Tuning a minibinder against a Bacteroidales HD domain protein

The target was an HD domain protein from Bacteroidales.

Target sequence: MLGNQEKSIVQCAAALACQLHRGQVDKAGVDYFTGHLTTVAKMGSTWQEQIIGYLHDASEDTPNSVEQVLNLLDEKLESLLSDSDREEFTVALRLLNHHLAPDRETYIQRIKRNALAKAVKMHDLTHNMDLSRLPNPTRKDYERVKRYKKEYDYLSKL

Starting minibinder: MSEELFEKFAALFRARQRYLDAVSRDPSGESPAAVAAGRDLYASVAEVLKEIEKENGGRKVSPEEFEDLFEEGFELYQKWRAENR

A model of the two together, with the target as the first chain:
């Protein structure tokens, strides 16, 4: 079961992300799936990074738990993820949901300890730090990007 | 922030705090208290998103705007709690 099966799983994750985020646009009015989620997923160097890149905001920005998101992925696959893949994805997606951490510092610290979540978060931060995406950035946008740069630097250190 | 939206965020933050408390007691996250609080948290996210969309004339909130509202709501919630404790 080579790269073709893994590409099929990534395509199902993309289809699911498109469905769950339908009608959402980013602050610049760009479709959230084709813009941010696809950009983050394509920065992934592994199929796991690509899947989590597509799905990393699903439980934050849609009314779906991490478990519901992965159940929906199984439905699109018409099969079950292996137990080890499901566990790996559950852990990463929970870590990436900041609602589940007590504060932003703890959220980023926990992400750093998990290789998959860390990689996806660094891709996410890279895209979110690009102020040229915003036609009229506000003071709050600049403050948010300043925080993202600090978080990126923290995650990039050994 | 409107009073209606704040009330929805307050429910979210109460459920989130119950979840965090339950996980601090049982880090597995599988205790009945953590599962129940998590369910309430996700339901509250749905209610907040629906209220924002209503106030936006039917347009969905961007994730960046939701993050901003979440942070604003949490600051207001903490201030409200300090004034009412």
């Amino acid at each position: 079961m080579l790269g073709n099966q893994e590409k099929s799983i990534v395509q199902c994750a993309a289809a699911l992300a498109c469905q769950l985020h339908r009608g959402q646009v980013d602050k610049a009015g760009v479709d959230y799936f084709t813009g941010h989620l696809t950009t983050v997923a394509k920065m992934g160097s592994t199929w796991q990074e690509q899947i989590i890149g597509y799905l990393h905001d699903a439980s934050e920005d849609t009314p779906n738990s991490v478990e519901q998101v992965l159940n929906l992925l199984d439905e699109k696959l018409e099969s079950l993820l292996s137990d080890s893949d499901r566990e790996e994805f559950t852990v990463a997606l929970r870590l990436l949901n900041h609602h589940l951490a007590p504060d932003r510092e703890t959220y980023i610290q926990r992400i750093k300890r998990n290789a998959l979540a860390k990689a996806v978060k660094m891709h996410d931060l890279t895209h979110n730090m690009d102020l040229s995406r915003l036609p009229n950035p506000t003071r709050k946008d600049y403050e948010r990007v300043k925080r993202y740069k600090k978080e990126y630097d923290y995650l990039s250190k050994l | 922030m409107s009073e209606e939206l704040f009330e929805k965020f307050a429910a979210l933050f109460r459920a989130r705090q119950r979840y965090l408390d339950a996980v601090s007691r049982d880090p597995s996250g599988e205790s009945p208290a953590a599962v129940a609080a998590g369910r309430d948290l996700y339901a509250s996210v749905a209610e907040v998103l629906k209220e924002i969309e209503k106030e936006n004339g039917g347009r969905k909130v961007s994730p960046e705007e939701f993050e901003d509202l979440f942070e604003e709501g949490f600051e207001l919630y903490q201030k409200w709690r300090a004034e009412n404790r």

All structures and binding outcomes here were computed, and none was measured in the lab.

The first variant changed binder R to L at position 16 and E to Q at position 64. Per the model, this pair probably impaired recognition severely. R16, in helix 1, had hydrogen-bonded to the target backbone at H99, A101 and P102, which a leucine side chain cannot do. E64, in helix 3, had touched target D26 and K27. No reliable pose emerged, so neither mutation could be singled out.

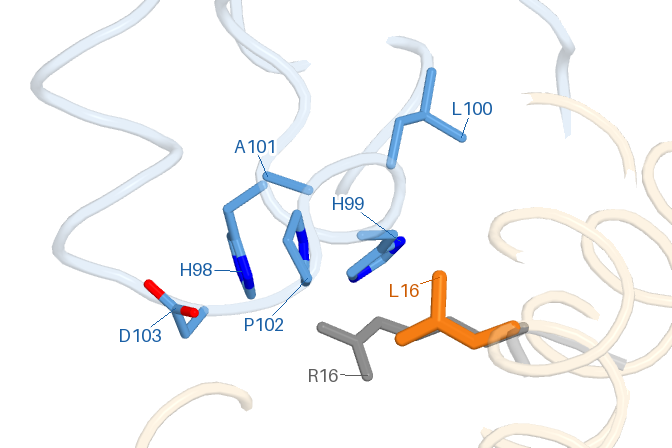
R to L at position 16, overlaid on the earlier pose near target H98 to D103, with the old side chain gray, the new one orange and the target blue. The close-ups each come from a single predicted structure, whose polar contacts are dashed; the text counts only contacts that most of the models share.

The next variant, Y to H at position 42 with P to Y at position 63, was seemingly a weaker binder when modelled. In helix 2, H42 kept the tyrosine's contacts with target N64 and S65. In helix 3, Y63 still touched target Y32 but traded D61 for a hydrogen bond to E60. Binder E67 lost its salt bridge to target R147, perhaps because the larger ring shifted the helix.

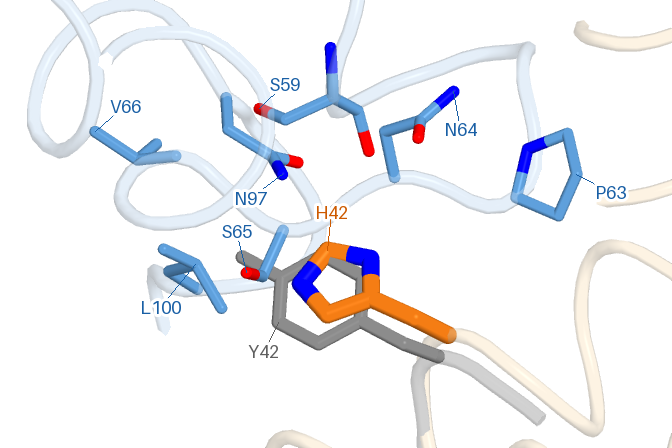
Y to H at position 42, near target N64, S65 and L100.

Once R to K at position 16 and E to G at position 67 were made, the predicted grip was far looser than the incumbent's. The complex could not be placed with confidence. Glycine removed the side chain that had bonded to target R147 and Y148, and it also tends to destabilize helices, but the two mutations were not separated.

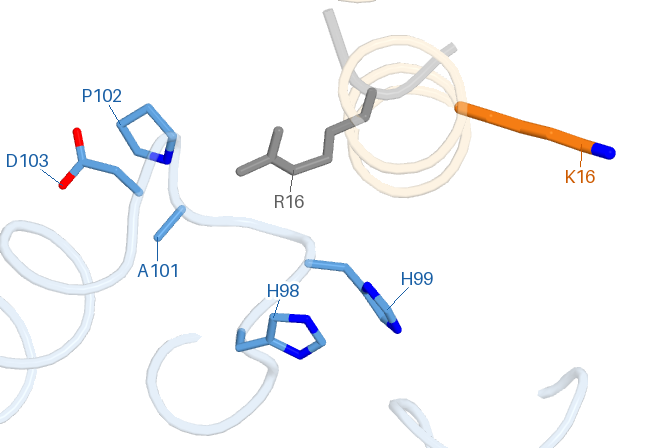
R to K at position 16, near target H99, A101 and P102.

For P to W at position 63 with E to Y at position 64, the short version was much worse predicted binding. The original residues had rested against target Y32, D61, D26 and K27. Adjacent large rings may have crowded that surface, though there was no dependable pose to check.

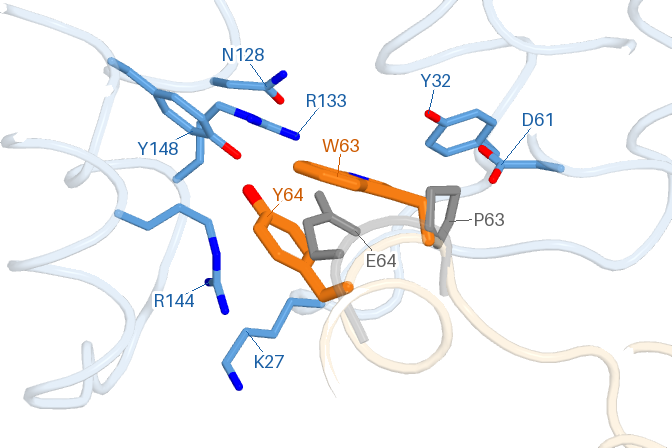
P to W at position 63 and E to Y at position 64, near target K27, Y32 and D61.

On R to H at position 16 with K to L at position 60, the computed call was far worse. Histidine has less reach than arginine, and leucine removed the charge from a binder loop residue lying against target G23 and Q24. Either could have mattered, as the binding mode was again uncertain.

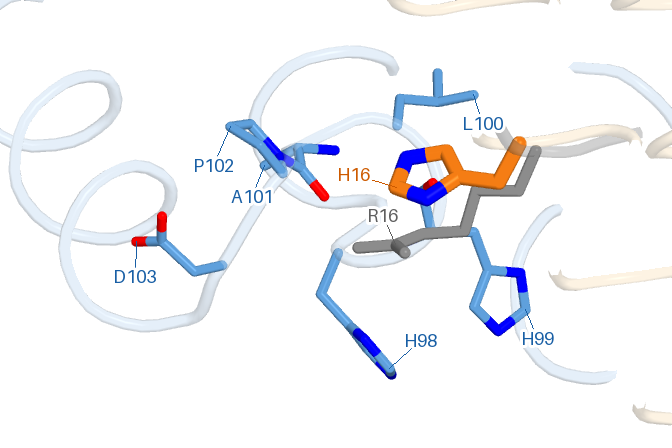
R to H at position 16, overlaid on the earlier pose near target H99, A101 and P102.

With S to T at position 62 and E to D at position 64, predicted binding went up. In the binder loop, T62 kept target D26 and added V25, a suitable partner for its extra methyl group. The shorter D64 still touched target K27 but no longer sat near the like-charged D26. Better packing and less repulsion may have outweighed losses elsewhere, including binder E67's hydrogen bond to target Y148. This variant became the incumbent.

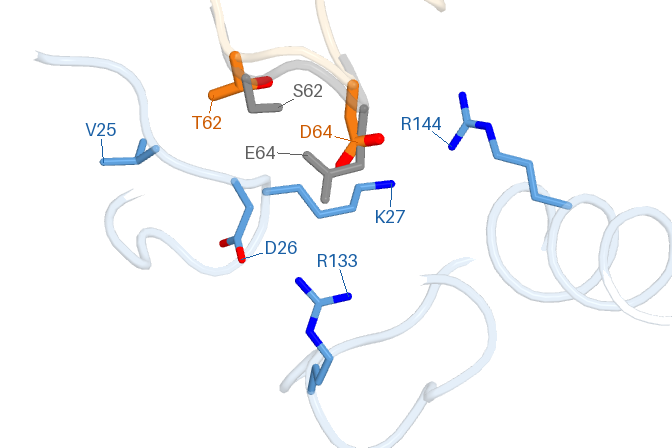
S to T at position 62 and E to D at position 64, near target V25, D26 and K27.

Three mutations followed: L to Y at position 12, V to E at position 23 and L to H at position 41. Per the model, they probably enhanced recognition. The old hydrophobic residues had made little or no contact. Now, from helix 1, Y12 packed against and hydrogen-bonded to target H99, while E23 formed a salt bridge with target R110. From helix 2, H41 hydrogen-bonded to the H99 backbone, which binder R16 released. Each had found a polar partner, and all were carried forward with the credit shared.

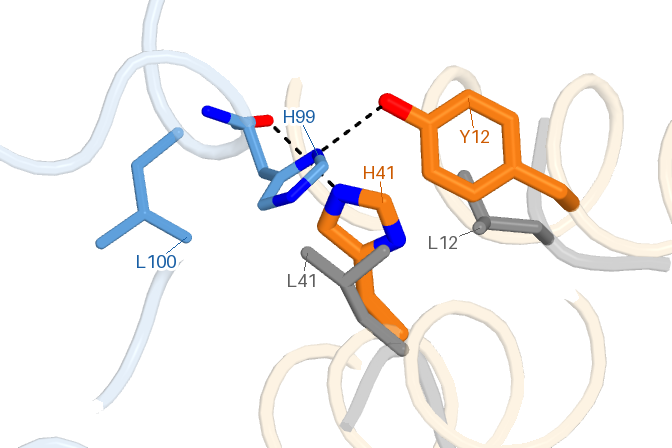
L to Y at position 12 and L to H at position 41, near target H99 and L100.

The variant with only R to K at position 16 was seemingly a stronger binder in the modelled complex. Lysine kept the hydrogen bond to the target A101 backbone and gave up P102. Elsewhere, binder V61 gained a backbone hydrogen bond to target Q24, and binder T62 and F70 packed against target V25 and H99, respectively. The slimmer side chain may have let the binder settle, and K16 joined the incumbent. Its earlier failure may therefore have reflected the accompanying G67 or the different surrounding sequence.

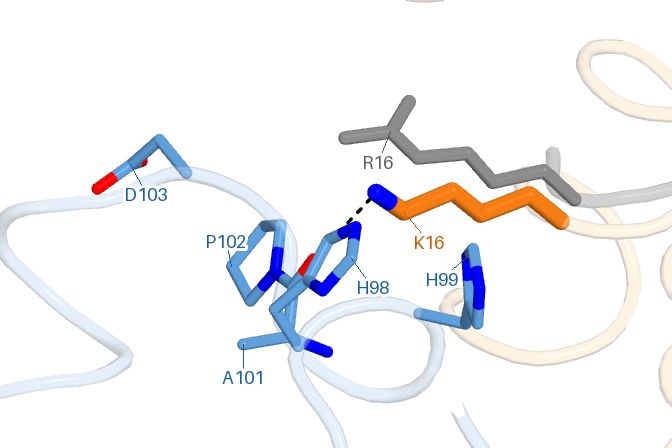
R to K at position 16, beside target H99, A101 and P102.

Once S to A at position 44, K to R at position 50 and K to M at position 60 were made, the expected grip was much looser. Position 44 had no lasting contact either way, and R50 only grazed target P63, where lysine had packed. M60 kept target Q24 but lost R22 and G23, and the neighbouring V61 lost its backbone hydrogen bond, making the loop a plausible source of the decline.

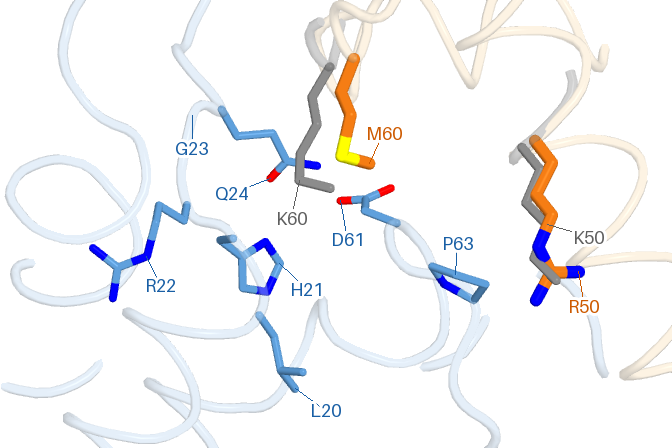
K to R at position 50 and K to M at position 60, near target R22, G23, Q24 and P63.

For K to M at position 60 with F to I at position 66, the short version was far worse predicted binding. I66, in helix 3, retained the contact with target D61. M60 only brushed the target, and binder V61 again lost its bond to target Q24. The recurrence suggested that lysine helped seat the loop, although position 60 was never mutated alone.

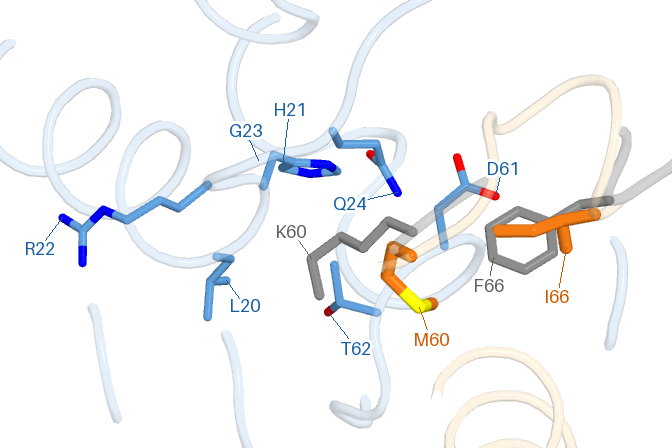
K to M at position 60 and F to I at position 66, near target R22, Q24 and D61.

On V to A at position 45 with V to Y at position 61, the computed call was worse. Y61 preserved the hydrogen bond to target Q24, which used only the binder's backbone. A45, in helix 2, lost valine's packing against target H99, so the smaller side chain may have left a gap.

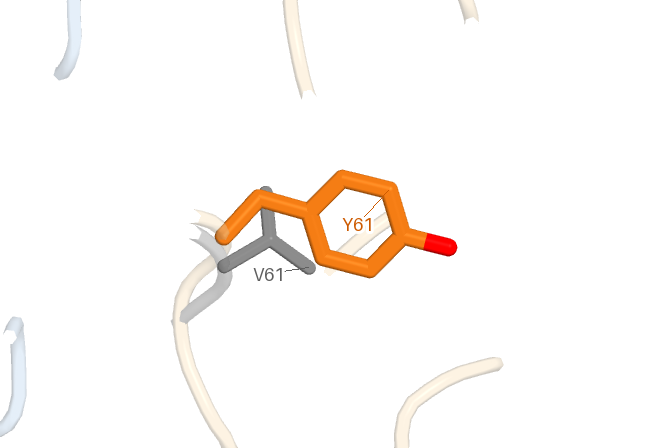
V to Y at position 61, with no target residue near enough to draw.

With Y to Q at position 12, predicted binding fell sharply. Glutamine kept neither the packing nor the hydrogen bond with target H99. Binder H41 also lost its hydrogen bond there, and binder F70 its packing. This single mutation suggested that the tyrosine ring organized the cluster around H99 in a way a flexible polar group could not.

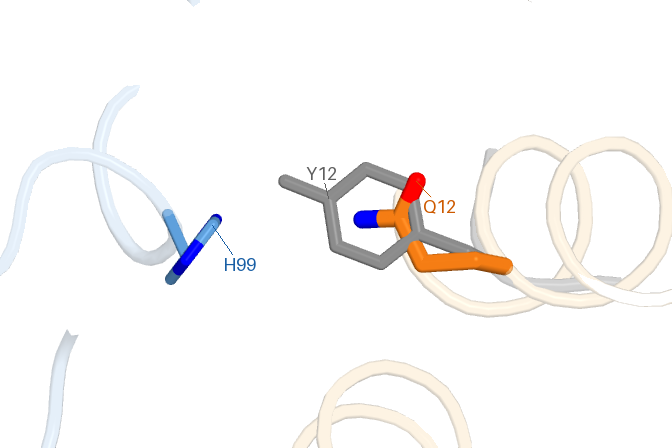
Y to Q at position 12, near target H99.

Per the model, L to M at position 49 with D to V at position 68 probably impaired recognition greatly. M49, in helix 2, kept target D61 and T62 and added P63. V68, in helix 3, lost aspartate's salt bridges to target K140 and R144. Removing an acid from this basic patch seemed the likelier cause, though it was not isolated.

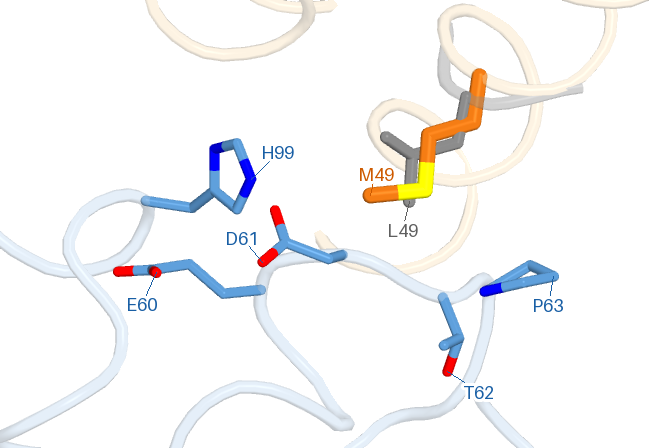
L to M at position 49, near target D61, T62 and P63.

The variant with only K to R at position 50 was seemingly about equal to the incumbent in modelled binding, and was not kept. Arginine preserved the charge but mostly lost contact with target P63, implying that this packing mattered little. That pointed to M60 or A44 in the earlier variant containing R50.

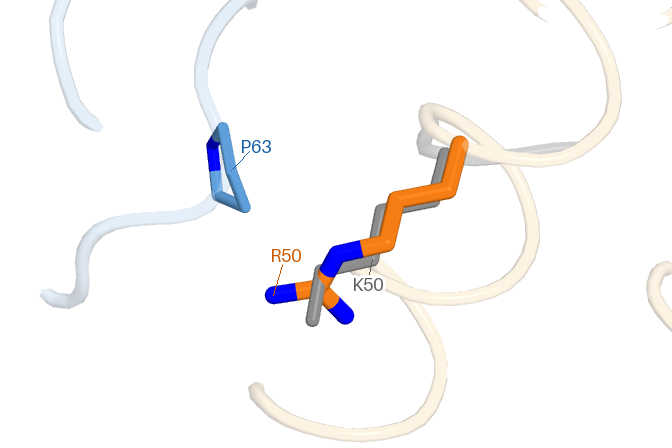
K to R at position 50, near target P63.

Once K to S at position 16 and Y to R at position 42 were made, the predicted grip was far looser, and no trustworthy pose remained. Serine was perhaps too short to reach the target A101 backbone, while arginine replaced a ring that had packed against target S65 and L100. Their effects could not be disentangled.

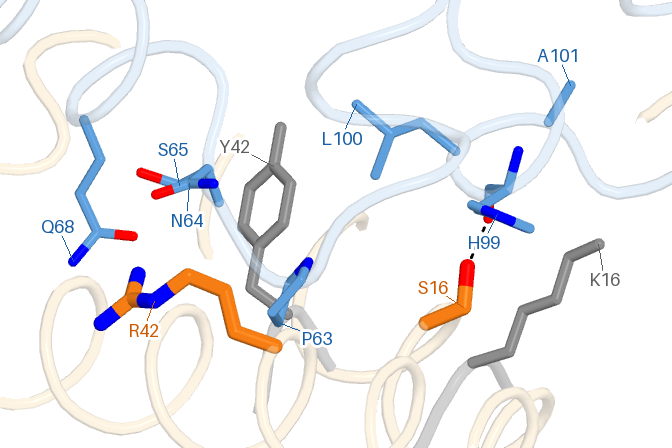
K to S at position 16 and Y to R at position 42, near target S65, L100 and A101.

The best design overall carried Y12, K16, E23, H41, T62 and D64. It had a confidently modelled interface and was predicted to bind far better than the starting minibinder.

Final sequence: MSEELFEKFAAYFRAKQRYLDAESRDPSGESPAAVAAGRDHYASVAEVLKEIEKENGGRKVTPDEFEDLFEEGFELYQKWRAENR

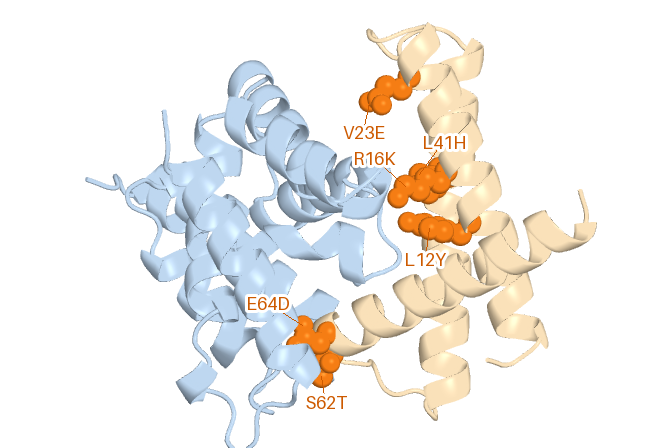
The final complex, with the target pale blue, the binder pale orange and the mutated side chains as orange spheres.

The predictions favored a binder that surrounded target H99, with tyrosine at position 12, the best-supported single requirement, alongside H41, V45 and F70. They favored a long, basic hydrogen-bond donor at position 16 for the target A101 backbone, with lysine preferred in the improved design. Binder Y19 and Y42 covered target L100.

Acidic side chains suited the target's basic surface: binder E23 faced R110, while D64, E67, D68 and E71 faced the patch of K27, K140, R144 and R147. The binder loop fared best with K60 and T62 along target R22 to V25. Changes to avoid, mostly inferred from combined mutations, were removing the ring at 12, shortening 16 or 45, placing hydrophobic residues at 60, putting large rings at 63 or 64, and stripping the charge from 67 or 68.